The target is a thioesterase domain-containing protein from Alphaproteobacteria.

Target sequence: MTRNVDLDQARAAFTRAAAGEREVFGDFFLTRLFGFDITFPAEACEVAFEVQDFMFNPQGTLHGGVLATALDISMGHLIHRHAGPGTTLEMKVQYLAPARSGRVTCHAEALRRGGTWFLRAEARNEGGHLLAYATSTWKLLKTAAQASPKETPA

Starting minibinder sequence: SLEEEVEEIGEDIFKAALETGDINSALMKFFILASQVIYGNEKLKKLLYKIFDKGLDDYRKKYMEN

The predicted pose of the binder on its target:
């Protein structure tokens, strides 16, 4: 019934995640936990990480939730870099192939920018095989310093 | 209190792992809990470590040392 899980690796991941003193874009609990490396090639955002044992679903492959998190973060960080923080209105993920080891890279690009952003992202293994494909819709958040009474000409 | 709620939820998460043998689901639930409450709170961070350490130790004893 039980899978043989590397609990030491899970403990190392939690220790790494909890060691942060600040939670900011580019460096927050989940990025440290999963070991996400975030970069911004050209007009894109990439999130890369090594598949680790604690990330497996019961079938012994990379959990779809981890992939979804990496894809969401890649798209959210693209928006943050260009326009500030946003919130996901919806995201659709298609899981196309399993992963059991190695490095995974999520590559996010904007399809359309504006008050509402439309994005796509692709997760690929080292061999270039497409593991997952996502699209999403985002709305920009207003900060307290930028927030004003909502009064928008139509 | 938030500390009491976090402790109760965290202990229930790992209790479920002991009953089912599914530690990876418990790990994901616990990591989500931690991500929501750990920010800027050293007291909660120490509590989360305590819950985590006990949960993993209990699981190891039941499922990996027998």
């Amino acid at each position: 019934m039980t899978r043989n899980v590397d609990l030491d690796q899970a403990r190392a991941a939690f220790t790494r995640a909890a060691a942060g003193e600040r939670e900011v874009f580019g460096d927050f609990f989940l990025t440290r936990l999963f070991g996400f490396d975030i970069t911004f090639p050209a007009e894109a955002c990439e999130v890369a990480f090594e598949v680790q044992d604690f990330m497996f679903n019961p079938q012994g492959t990379l959990h779809g939730g981890v992939l979804a998190t990496a894809l969401d973060i890649s798209m959210g960080h693209l928006i943050h870099r260009h326009a500030g923080p946003g919130t996901t209105l919806e995201m659709k993920v298609q899981y196309l192939a399993p992963a059991r080891s190695g490095r995974v890279t999520c590559h996010a690009e904007a399809l359309r920018r504006g008050g509402t952003w439309f994005l796509r992202a692709e997760a690929r293994n080292e061999g270039g095989h497409l593991l997952a494909y996502a699209t999403s819709t985002w709305k920009l958040l207003k900060t307290a310093a930028q927030a004003s009474p909502k009064e928008t000409p139509a | 209190s938030l500390e009491e709620e976090v402790e109760e939820i965290g202990e229930d998460i790992f209790k479920a792992a002991l009953e089912t043998g599914d530690i990876n689901s418990a790990l994901m639930k616990f990591f989500i809990l931690a991500s929501q409450v750990i920010y800027g709170n050293e007291k909660l961070k120490k509590l989360l470590y305590k819950i985590f350490d006990k949960g993993l130790d209990d699981y190891r004893k039941k499922y990996m040392e027998n």

All structures and binding outcomes described here come from computational prediction, not from measurement.

## Variant 1: Y49→L

Y49→L is predicted to be neutral. From helix 3 of the binder, tyrosine lies against target F14, T15 and A18, whereas leucine reaches only F14. The larger ring appears dispensable here, and the starting design remains the parent.

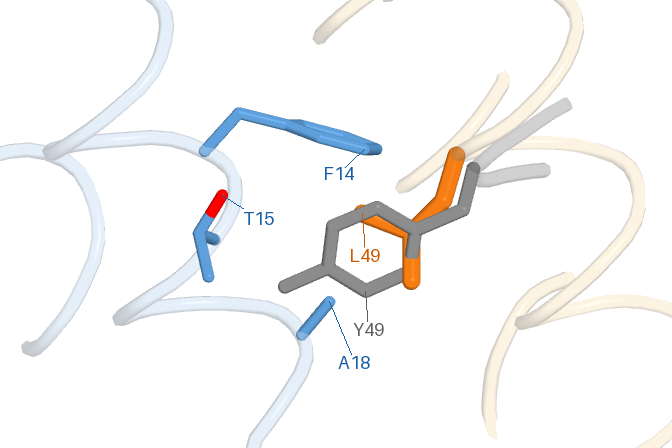
Y49→L beside target F14, T15 and A18, with the old side chain gray, the new one orange and target residues blue. Each close-up shows one of several predicted models, with close polar atoms joined by dashes; the discussion ignores those that don't recur across predictions.

## Variant 2: A34→S

A34→S makes little difference in silico and is not adopted. Alanine and serine both rest on target F29 from helix 2, suggesting that this site accepts a hydroxyl on a small side chain.

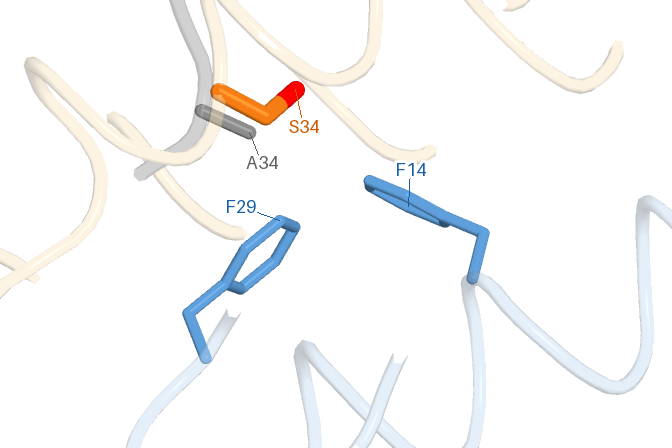
A34→S with target F14 and F29.

## Variant 3: M28→E

M28→E is predicted to diminish binding. This helix 2 methionine touches target F34, F54 and V66; glutamate trades those contacts for a hydrogen bond to target H63. The bond probably cannot repay the lost packing and the cost of bringing a charge near a nonpolar patch, and methionine stays.

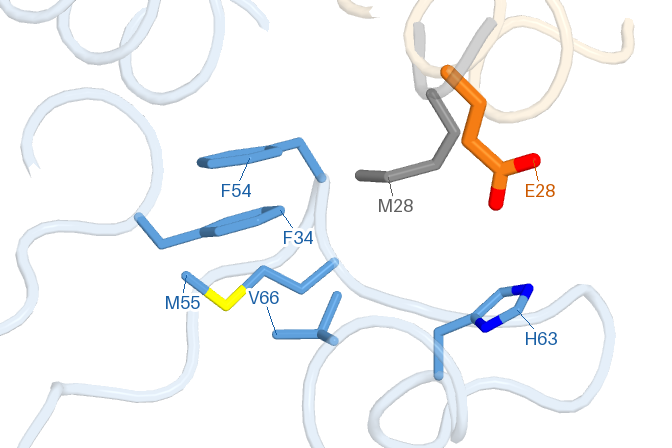
M28→E with target F34, F54, M55, H63 and V66.

## Variant 4: L2→F

The predicted effect of L2→F is negligible, so the parent stands. Neither side chain at this helix 1 position maintains contact with the target, which presumably leaves the added ring with nothing to engage.

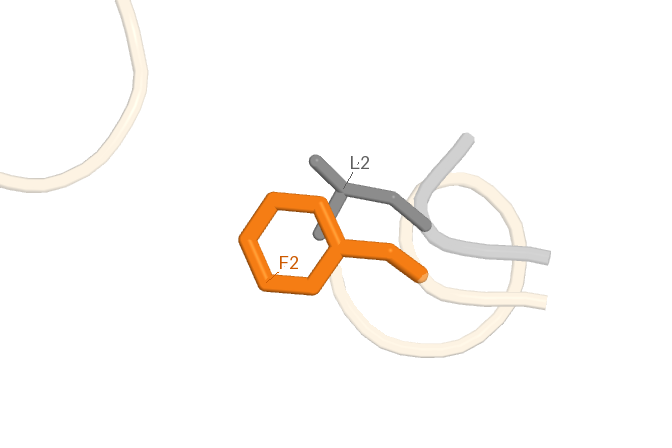
L2→F, with no target residue near enough to be drawn.

## Variant 5: S35→V

S35→V is predicted to be strongly deleterious and is discarded. Valine meets target F29 and L30 just as serine does, but farther along helix 2, N24 loses target F54 and M28 loses target F34 and F54. The bulkier, nonpolar side chain may keep the helix from seating closely.

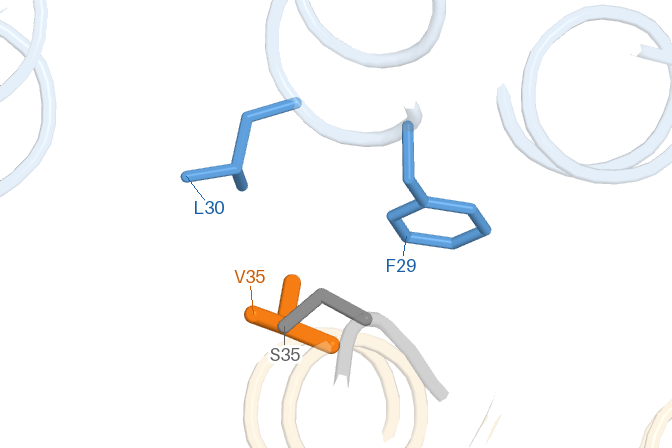
S35→V with target F29 and L30.

## Variant 6: N24→H

N24→H is predicted to stabilize the complex. Near the start of helix 2, asparagine touches target F54 and hydrogen-bonds to the backbone of target F56. Histidine lies against target V5, D53, F54 and F56, and hydrogen-bonds to target R3 and D53, including the latter's backbone. Its ring offers both a flat surface and polar nitrogens, a plausible match for this mixed patch. This variant becomes the parent.

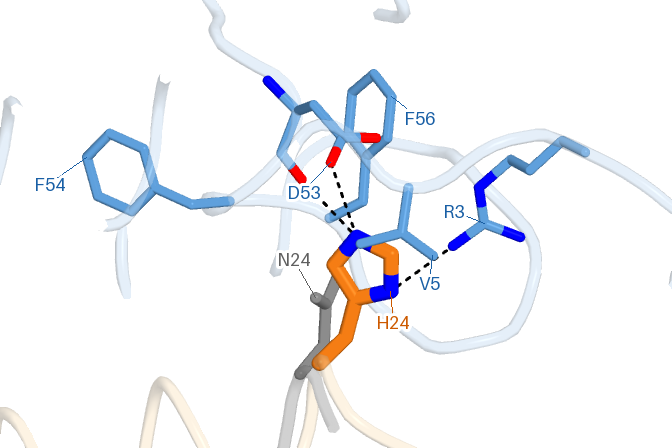
N24→H with target R3, V5, D53, F54 and F56.

## Variant 7: A34→E + L56→V

A34→E + L56→V severely underperforms in silico, and neither replacement is kept. In the parent, A34 contacts target F29, and L56 on helix 3 contacts target R11. The variant cannot be placed reliably on the target, so its contacts are unknown. A carboxylate beside an aromatic ring could be costly, as could a shorter side chain less suited to a helix, but the effects cannot be separated.

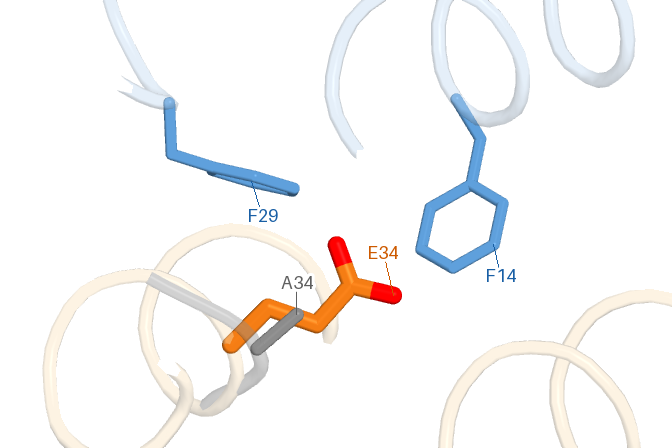
A34→E with target F14 and F29.

## Variant 8: F31→W

F31→W is predicted to destabilize the complex greatly. From the middle of helix 2, phenylalanine nestles among target F14, L33 and F54. Tryptophan keeps the last two and reaches target F34, but loses F14. The site probably selects for shape as well as hydrophobicity, fitting the larger indole poorly. The parent retains F31.

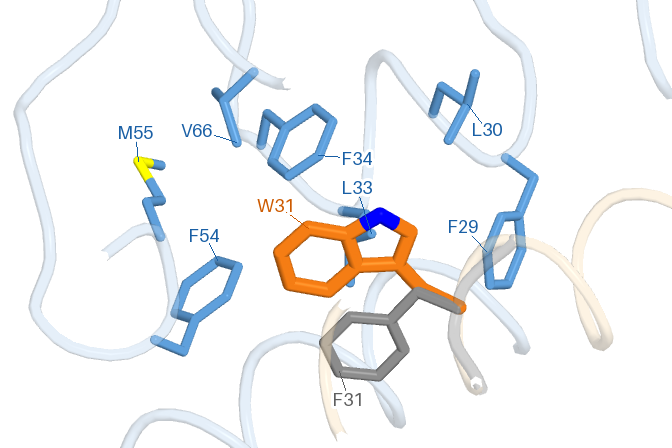
F31→W with target F29, L30, L33, F34, F54, M55 and V66.

## Variant 9: S25→L + M64→E

Together, S25→L + M64→E are predicted to diminish binding sharply, and both are dropped. On helix 2, S25 only grazes target P58, and leucine finds no lasting partner. On helix 3, glutamate touches target L7 as methionine does. A charge against that leucine may be unfavorable, but the contacts neither explain so large a loss nor assign it to one replacement.

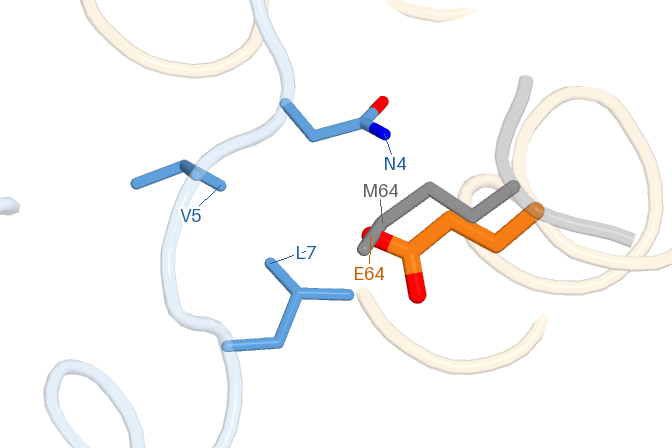
M64→E with target N4, V5 and L7.

## Variant 10: M28→F

M28→F is predicted to boost binding and is carried forward. In the current parent, methionine contacts only target V66, while phenylalanine spans target H63, G65 and V66. Binder D22 also gains contact with target P58. Set beside the glutamate result, this suggests that position 28 rewards a broad nonpolar surface.

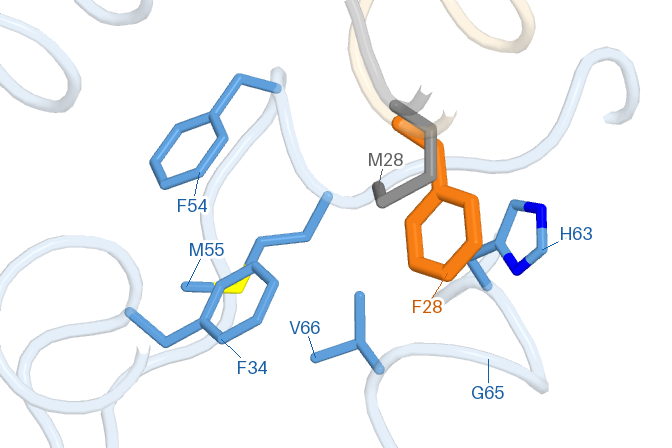
M28→F with target F34, F54, M55, H63, G65 and V66.

## Variant 11: A34→S + Y49→L

A34→S + Y49→L outperforms the parent in silico, and both replacements are kept. Serine adds target F14 to alanine's contact with target F29. Leucine touches target F14 and T15, where this parent's tyrosine touches F14 and A18. Binder H24 also shifts its hydrogen bond from the backbone of target D53 to that of F56.

Each replacement alone is neutral in the starting design. The gain may therefore reflect joint repacking around target F14, or a dependence on the H24 and F28 now present in the binder.

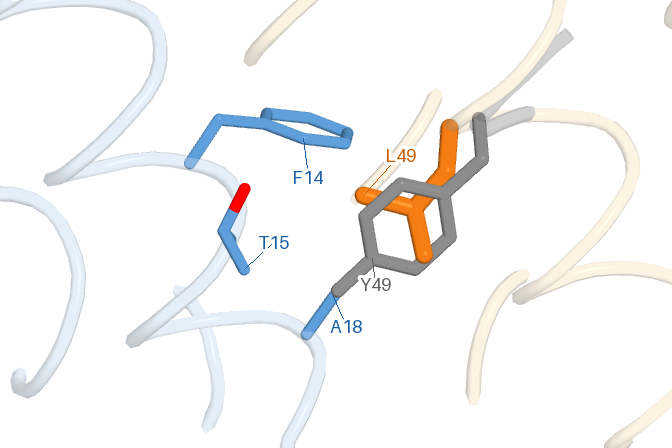
Y49→L with target F14, T15 and A18.

## Variant 12: Y39→D

Y39→D is predicted to be beneficial. In the loop between helices 2 and 3, tyrosine leans on target E23. Aspartate instead forms a salt bridge with target R32 and a hydrogen bond to the backbone of target F29. These interactions apparently outweigh its contact with the like-charged target E21, and D39 joins the parent.

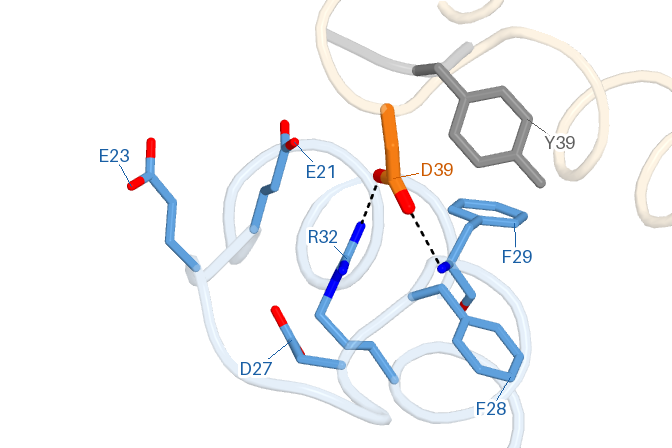
Y39→D with target E21, E23, D27, F28, F29 and R32.

## Variant 13: F52→Q

F52→Q is predicted to be highly deleterious and is rejected. The helix 3 phenylalanine covers target A10, R11 and F14; with glutamine, no dependable binding arrangement emerges. A flexible polar amide is probably a poor substitute for a ring that anchors the binder against this target helix.

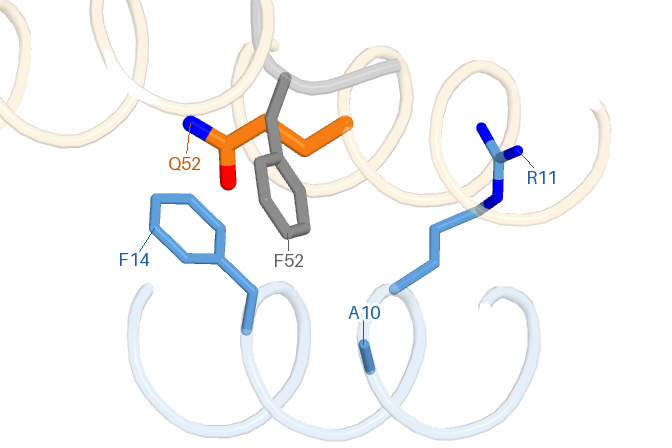
F52→Q, superimposed on the parent's pose, with target A10, R11 and F14.

## Variant 14: H24→L

H24→L underperforms in silico, so histidine stays. In this parent, H24 lies along the target loop at F56, N57 and P58. Leucine keeps F56 but otherwise contacts target R3 and V5. The flat, polar imidazole may complement the loop better than a branched hydrocarbon does.

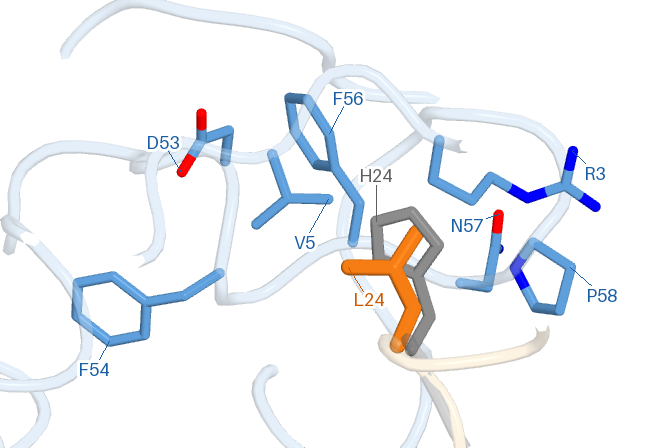
H24→L with target R3, V5, D53, F54, F56, N57 and P58.

## Variant 15: S35→L

S35→L is predicted to destabilize the complex severely and is set aside. Serine here touches target L30, and leucine adds target F29. However, binder D39 loses its hydrogen bond to the F29 backbone, and binder H24 moves from target N57 and P58 toward D53 and F54. As with valine, extra bulk seems to disturb the seating of helix 2.

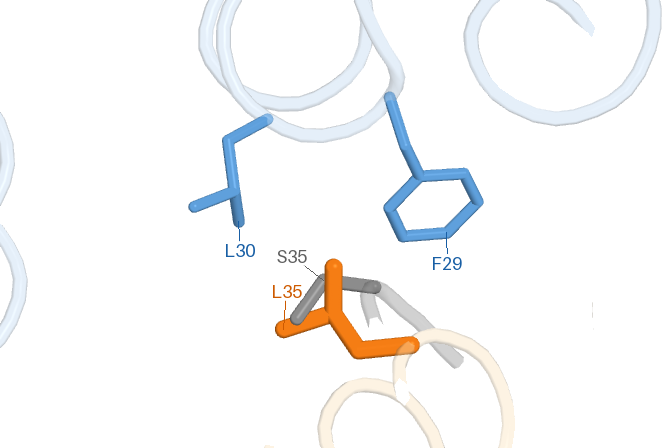
S35→L with target F29 and L30.

## Variant 16: R60→H

R60→H leaves predicted binding essentially unchanged, and the parent keeps arginine. Both side chains contact target L7 from helix 3. Histidine gives up a salt bridge with target D8 but also removes a positive charge near target R11, which gains a hydrogen bond to the backbone of binder D53. These effects may roughly cancel.

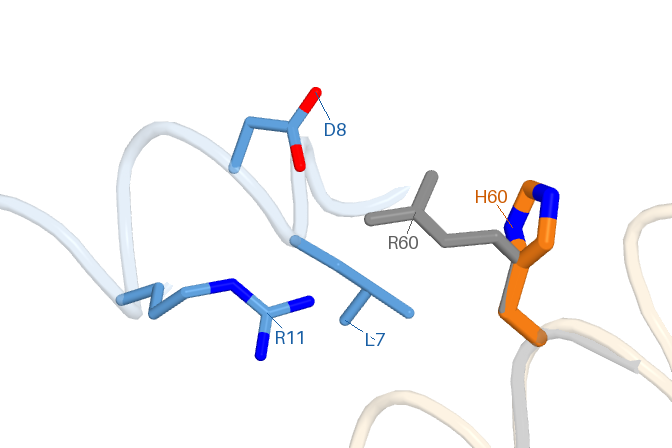
R60→H with target L7, D8 and R11.

## The resulting design

The best design is variant 12, which carries N24→H + M28→F + A34→S + Y39→D + Y49→L and far outperforms the starting design in silico.

Final sequence: SLEEEVEEIGEDIFKAALETGDIHSALFKFFILSSQVIDGNEKLKKLLLKIFDKGLDDYRKKYMEN

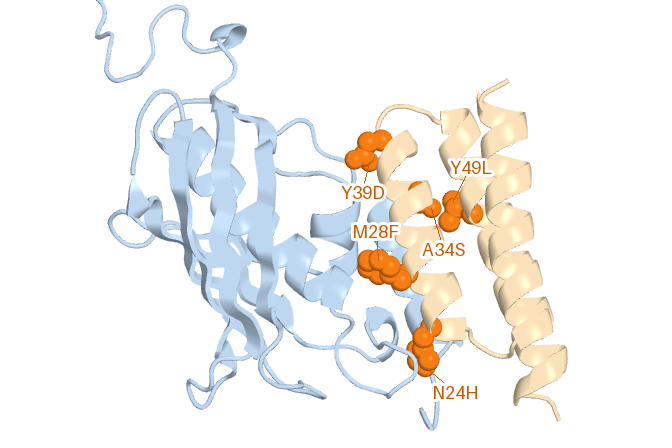
The whole final complex, with the target pale blue, the binder pale orange and side chains that differ from the start as orange spheres.

## What the target asks of a binder

The predictions favor an aromatic center built from binder helices 2 and 3. Binder F31 fits among target F14, L33, F34 and F54; F52 covers target A10, R11 and F14; and F28 lies on target H63, G65 and V66. Beside these rings, small side chains appear to allow close approach, especially serine at binder position 35. Binder S34 and L49, which both touch target F14, show a predicted benefit only when tried as a pair.

Toward the edges, the favored residues are polar: histidine at binder position 24 against the target's F56–P58 loop, and aspartate at 39 against target R32 and the F29 backbone. Binder D53 and D57 also form modelled salt bridges with target R11, although their contribution is untested.

The predictions argue against glutamate at binder position 28, glutamine at 52, leucine at 24, tryptophan at 31, and valine or leucine at 35. A34→E + L56→V and S25→L + M64→E are disfavored as pairs, with individual responsibility unresolved. Added hydrophobic bulk appears useful only where the target has room for it.